User: The target is an archaeal cupin type-2 domain-containing protein: MLGMIVKHLSEVVPERDGDFTRWYLSRADRGHSLAVRYVELTGIVPPHTHDVEETIFYIEGKGLARVGGKEVRVKPGTMVVVPPGTVHSSIREGLEPLRYLAIFVGSPDL

The starting binder is a nanobody: QWQLVESGGGLVQAGGSLRLSCTASGFTFNIIVMGWYRQTAGNEREWVAFIDSDGDTVYADSVEGRFTISRDNAKNTVYLQMNSLKPEDTAVYYCAAYTVDRRAGKFTRYWGQGTPVTVSS

Where do they meet?

Reply: With each chain numbered sequentially, the binder's CDR3 reaches target residues D17 to F20, the I44 to T49 loop, and D109 and L110. CDR2 lies against the target's I44, P47, R66 and I91. All structures and outcomes here are computed predictions, not measurements.

User: Binder Y98 hydrogen-bonds to target D19 and rests against I44 and P46. Would Y98H bind less well than the start?

Reply: Yes, far less well, by prediction. No reliable pose emerges, so the cause is unclear.

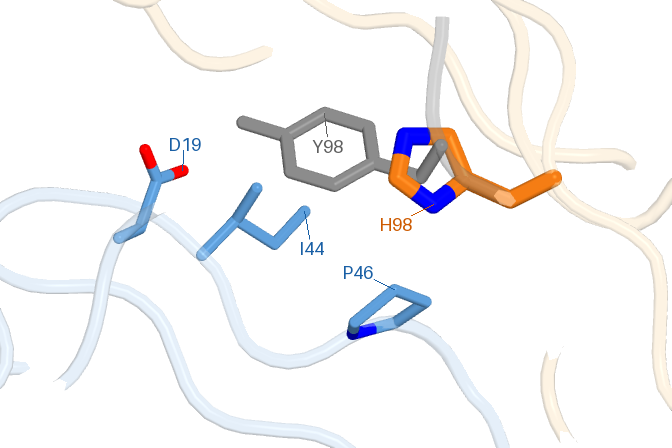
Y98H, old side chain gray and new orange, with target D19, I44 and P46 in blue. Throughout, dashed lines are the polar contacts of just the one model drawn; a bond that most other predictions lack is treated as absent in the text.

User: Binder K106 forms a salt bridge with target D17. Is K106L a gain-of-affinity substitution?

Reply: No, predicted affinity falls sharply. The binder's placement is uncertain, but leucine may suit this acidic neighborhood poorly.

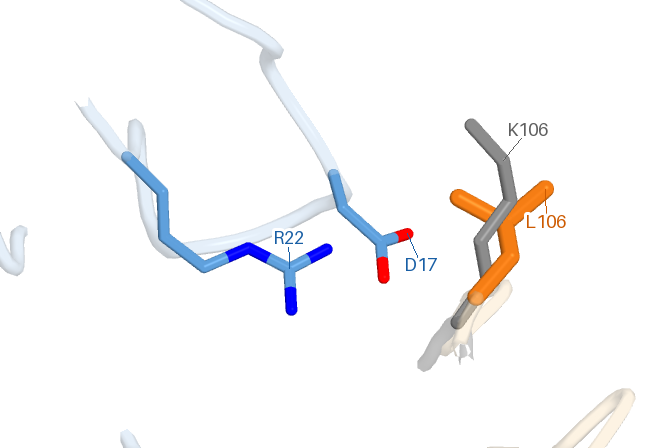
K106L beside target D17 and R22.

User: Binder I32 touches target P46, and binder D52 touches P47. Any binding benefit from I32L+D52W?

Reply: Yes, a predicted benefit, making this the current lead. L32 still touches P46, while W52 spreads over target P47, S89 and I91. Binder D56 gains a salt bridge to target R66 as K106 loses its own. An aromatic ring plausibly suits this largely nonpolar patch, though neither substitution is tested alone.

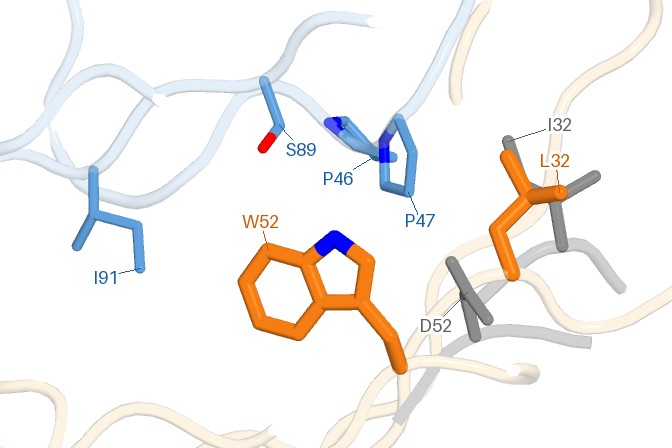
I32L+D52W with target P46, P47, S89 and I91.

User: Binder Y98 still meets target D19, I44 and P46. Is Y98N a gain or a loss?

Reply: A large predicted loss, without a dependable pose. Asparagine probably cannot cover I44 and P46 as a ring does.

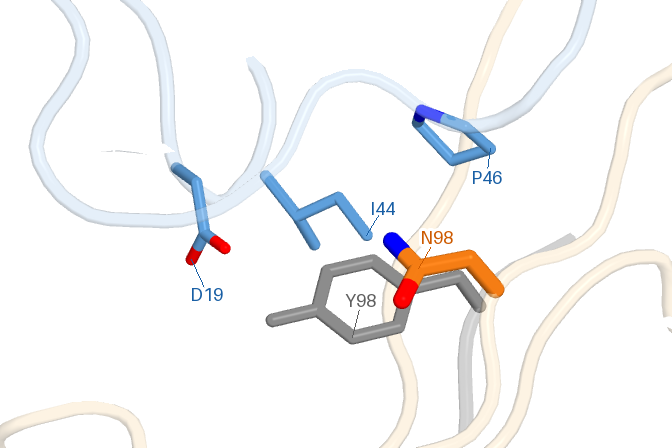
Y98N with target D19, I44 and P46.

User: Would Y98K, at that same spot, bind less well than the current lead?

Reply: Yes, modelled binding is far weaker, and the pose is unresolved. Flexible, charged lysine seems a poor replacement for a flat ring.

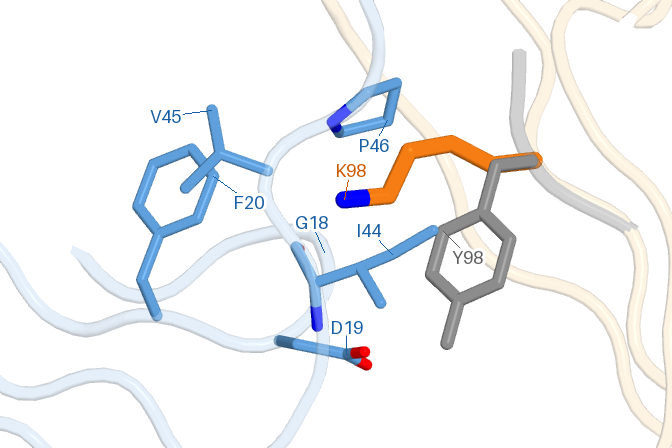
Y98K overlaid on the earlier pose, near target D19, I44 and P46.

User: Binder V58 touches target I91, while binder R109 hydrogen-bonds to the target's G18 backbone and pairs with D19. Does V58T+R109Y raise affinity?

Reply: No, computed affinity drops greatly. T58 keeps I91 and hydrogen-bonds to target E71, and Y109 bonds to the target backbone at D17 and I44. But D19 loses both that salt bridge and its hydrogen bond from binder Y98, which may outweigh the additions.

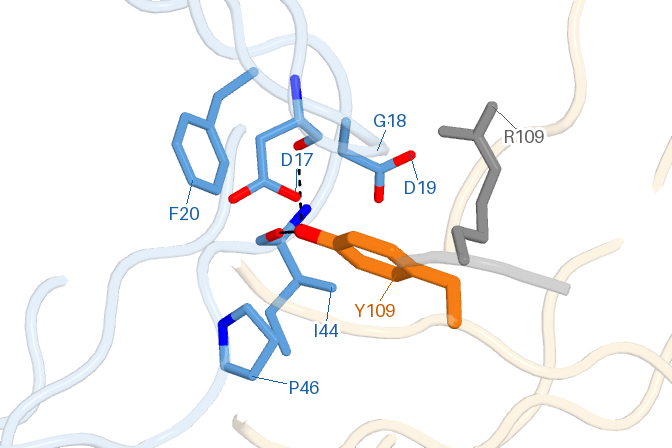
R109Y among target D17, G18, D19, I44 and P46.

User: Binder V100 leans on target L110, and binder T108 grazes G18. Any benefit from V100I+T108E?

Reply: None. It is a major predicted liability, with no trustworthy pose. Glutamate might repel target D17 and D19, or isoleucine might crowd L110.

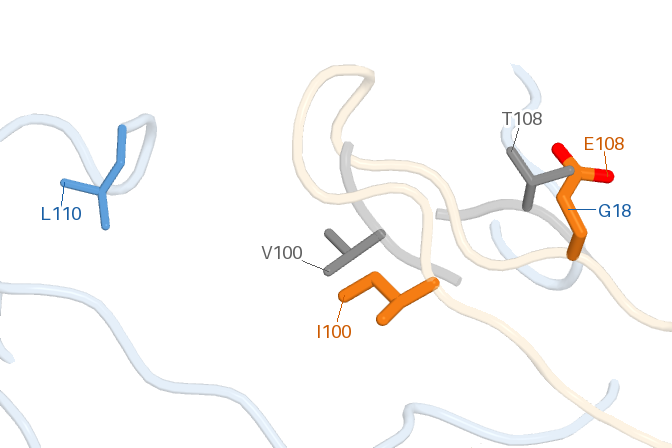
V100I+T108E with target G18 and L110.

User: Binder F107 nestles among target F20, P46, H48 and L110. Is F107Y a gain or a loss?

Reply: Seemingly a heavy loss, and the prediction settles on no clear pose. This mostly nonpolar pocket may not accommodate an added hydroxyl.

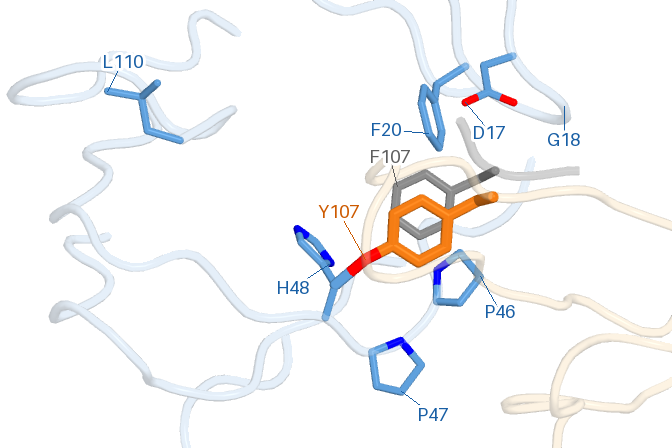
F107Y amid target F20, P46, H48 and L110.

User: Would R109H, replacing the arginine at target G18 and D19, weaken binding?

Reply: Yes, it is expected to, severely. The geometry is uncertain, but shorter, mostly neutral histidine is unlikely to preserve the salt bridge.

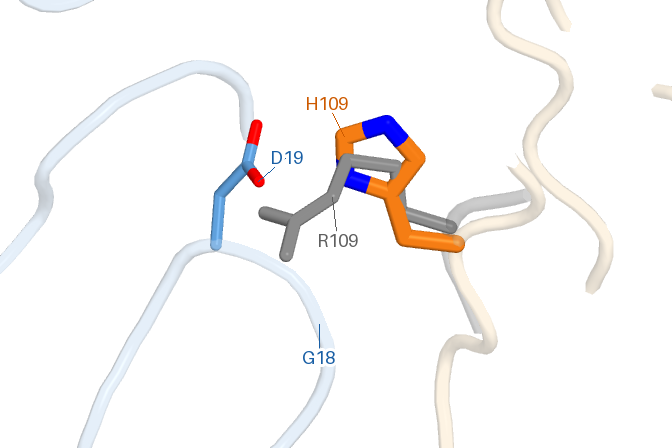
R109H beside target G18 and D19.

User: Binder K106 now rests against target D17, with R109 still paired to D19. Is K106R+R109Q a gain in affinity?

Reply: No, predicted affinity is much lower. R106 keeps the D17 contact and Q109 hydrogen-bonds to D19, but the salt bridge goes, as does binder F107's backbone bond to target G18. Losing the charge at 109 is a plausible cause, though not isolated.

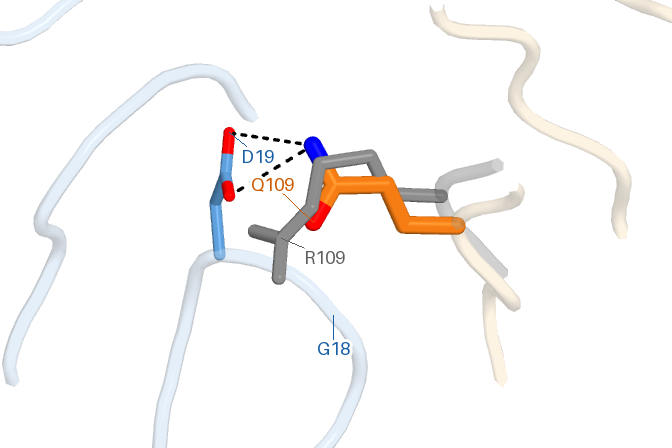
R109Q beside target G18 and D19.

User: Binder N30 has no lasting target contact, while K106 touches D17. Any benefit from N30S+K106D?

Reply: None. Modelled binding is far worse, with no convincing pose. Target D17 may repel the new aspartate, although N30S could contribute.

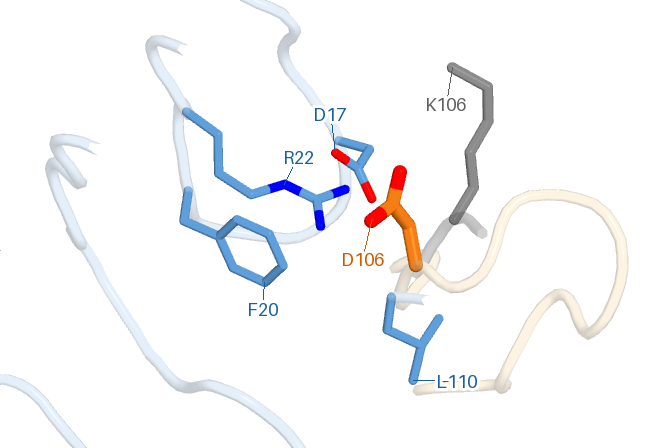
K106D overlaid on the earlier pose, near target D17, F20, R22 and L110.

User: Binder D56 pairs with target R66. Is D56E a gain or a loss?

Reply: Seemingly neither; the prediction is a wash. E56 keeps the salt bridge and also lies against R66, suggesting that either acid serves. The current lead retains D56.

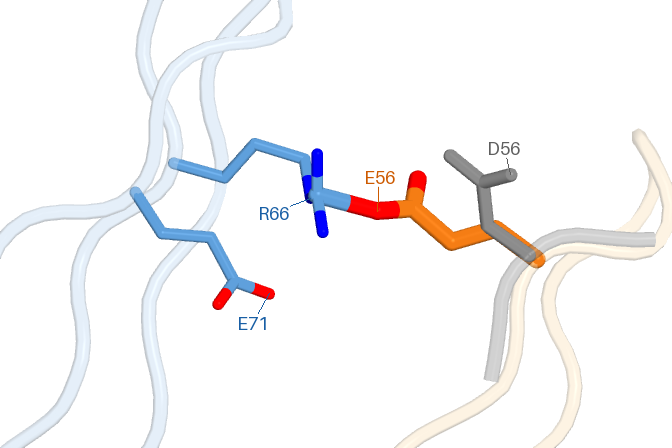
D56E with target R66 and E71.

User: Binder F50 covers target I44, and R109 holds G18 and D19. Would F50A+R109Y bind less well?

Reply: Yes, predicted binding is weaker. A50 hardly reaches I44, and Y109 touches target G18 and P46 without pairing to D19. Binder E44 gains a salt bridge to target R16, but binder L32 and V33 leave P46. Lost packing and charge may both matter.

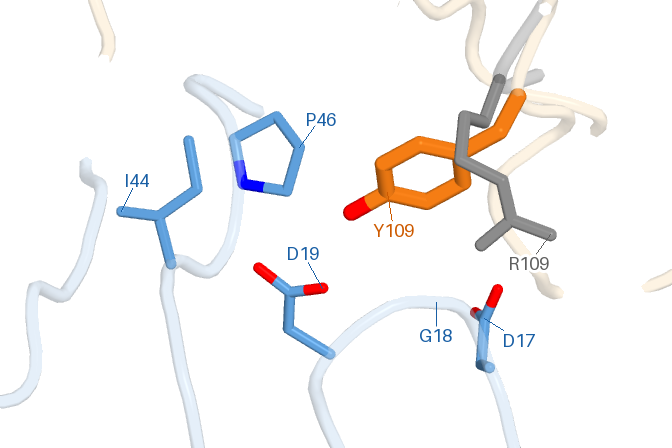
R109Y near target G18, D19 and P46, with the old binder overlaid on the new pose.

User: Is F50W, over that same target I44, a gain-of-affinity substitution?

Reply: No, computed affinity falls steeply, and no firm pose results. Tryptophan may be too bulky here.

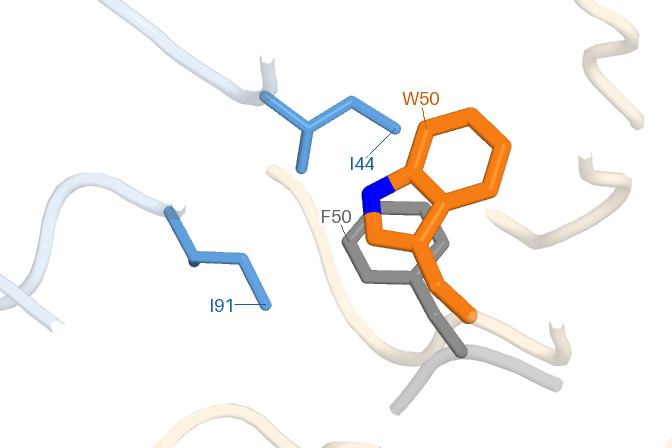
F50W with target I44 and I91.

User: Binder W52 contacts target P47, S89 and I91. Any benefit from W52F?

Reply: Yes, a predicted benefit, and it joins the current lead. F52 meets target I44, P47 and R66, although binder T57 loses its backbone hydrogen bond to R66. The smaller ring may fit more snugly toward I44.

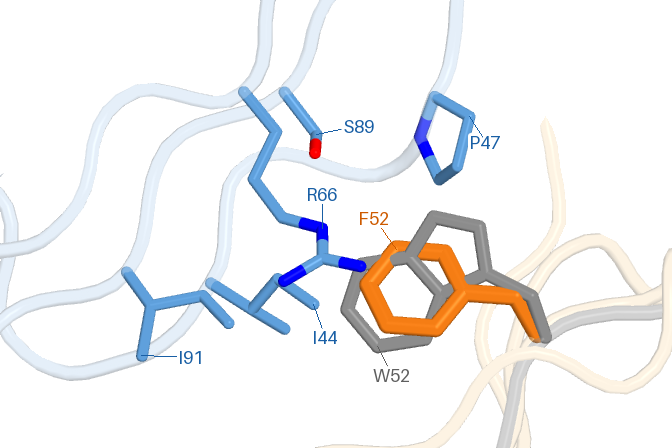
W52F among target I44, P47, R66, S89 and I91.

User: Binder L32 touches target P46, and Y98 bonds to D19 while covering I44 and P46. Is L32Q+Y98H a gain or a loss?

Reply: A predicted gain, and both carry forward. Q32 only brushes target P46 and P47; H98 keeps I44 and P46 without the D19 bond. Binder Y37, F50 and V100 add packing against target D19, G43 and P46, respectively. Y98H alone fares badly in the starting design, so its effect apparently depends on its surroundings, perhaps Q32 or F52.

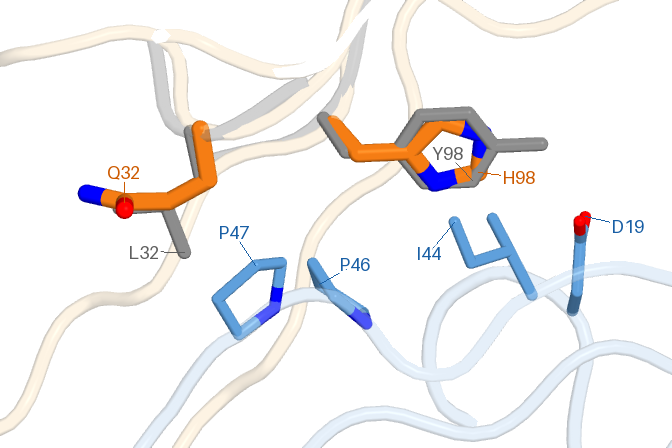
L32Q+Y98H with target D19, I44, P46 and P47.

User: Binder N30 still has no steady partner, and H98 lies on target I44 and P46. Would N30P+H98Y bind less well than the current lead?

Reply: Yes, by prediction. Y98 regains the D19 bond, but the packing just added by Y37, F50 and V100 disappears. Histidine may let its neighbors settle closer, or proline may disturb CDR1.

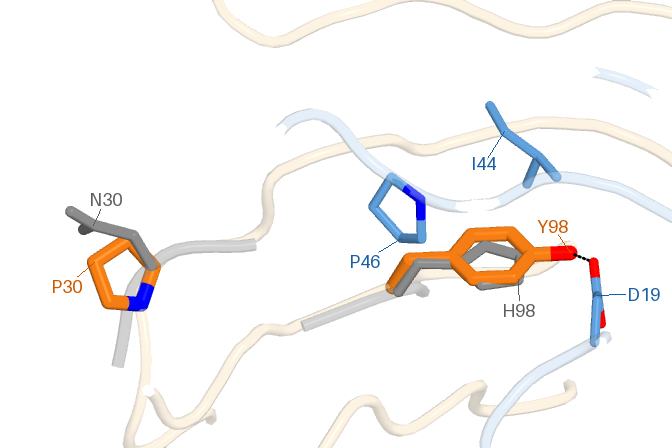
N30P+H98Y with target D19, I44 and P46.

User: Binder F107 fills the pocket by target F20 and H48, and R109 pairs with D19. Does F107H+R109M improve affinity?

Reply: No, expected affinity is far lower. H107 keeps target F20, P46 and L110 but loses V45, H48 and the G18 backbone bond. M109 touches G18 and D19 without polar bonds. Either change could be responsible.

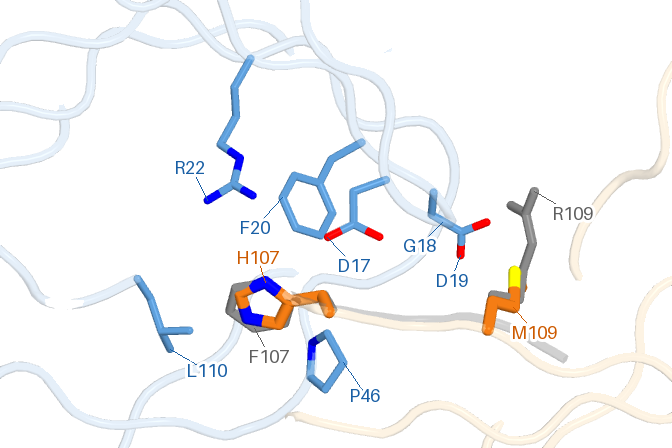
F107H+R109M with target G18, D19, F20, P46 and L110.

User: Binder F52 spans target I44, P47, R66 and I91, with F107 in its pocket. Any benefit from F52D+F107W?

Reply: None. It is a large predicted liability, lacking a credible pose. Aspartate probably gives up nonpolar packing and tryptophan may overfill the pocket, but this trial cannot separate them.

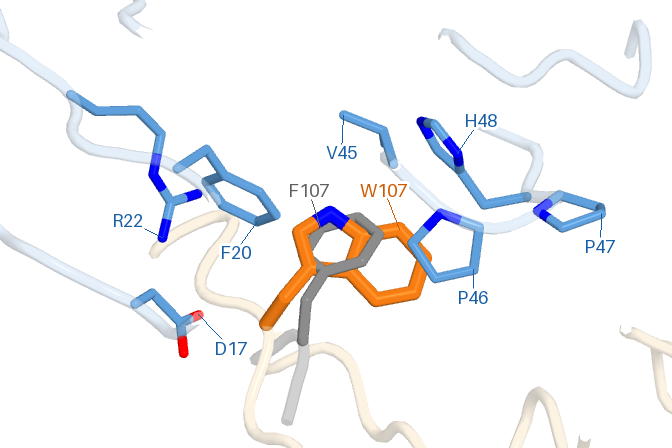
F107W near target F20, V45, P46 and H48.

User: Which design ranks highest overall?

Reply: The one differing from the start by I32Q+D52F+Y98H. It has a confidently modelled interface and far better predicted binding than the start: QWQLVESGGGLVQAGGSLRLSCTASGFTFNIQVMGWYRQTAGNEREWVAFIFSDGDTVYADSVEGRFTISRDNAKNTVYLQMNSLKPEDTAVYYCAAHTVDRRAGKFTRYWGQGTPVTVSS

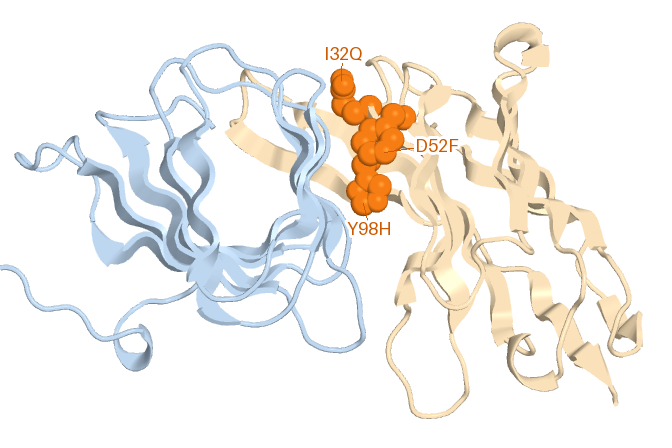
The final complex, target pale blue and binder pale orange, with side chains that differ from the start as orange spheres.

User: What does this target want from a binder?

Reply: The predictions favor moderately sized rings on the target's nonpolar surface: binder F50 and F52 around I44 and I91, and binder F107 between F20, P46, H48 and L110. Binder position 98 also favors a ring, with histidine succeeding only alongside Q32 and F52 in these trials.

Around that core, they favor complementary charges: binder R109 at target D19, binder K106 near target D17, and an acid at binder 56 facing target R66. Binder R102 pairs with target D109 but is never varied.

They disfavor enlarging F50 or F107, putting asparagine or lysine at 98, and removing the positive charge at 106 or 109. Extra hydrogen bonds alone do not assure better predicted binding.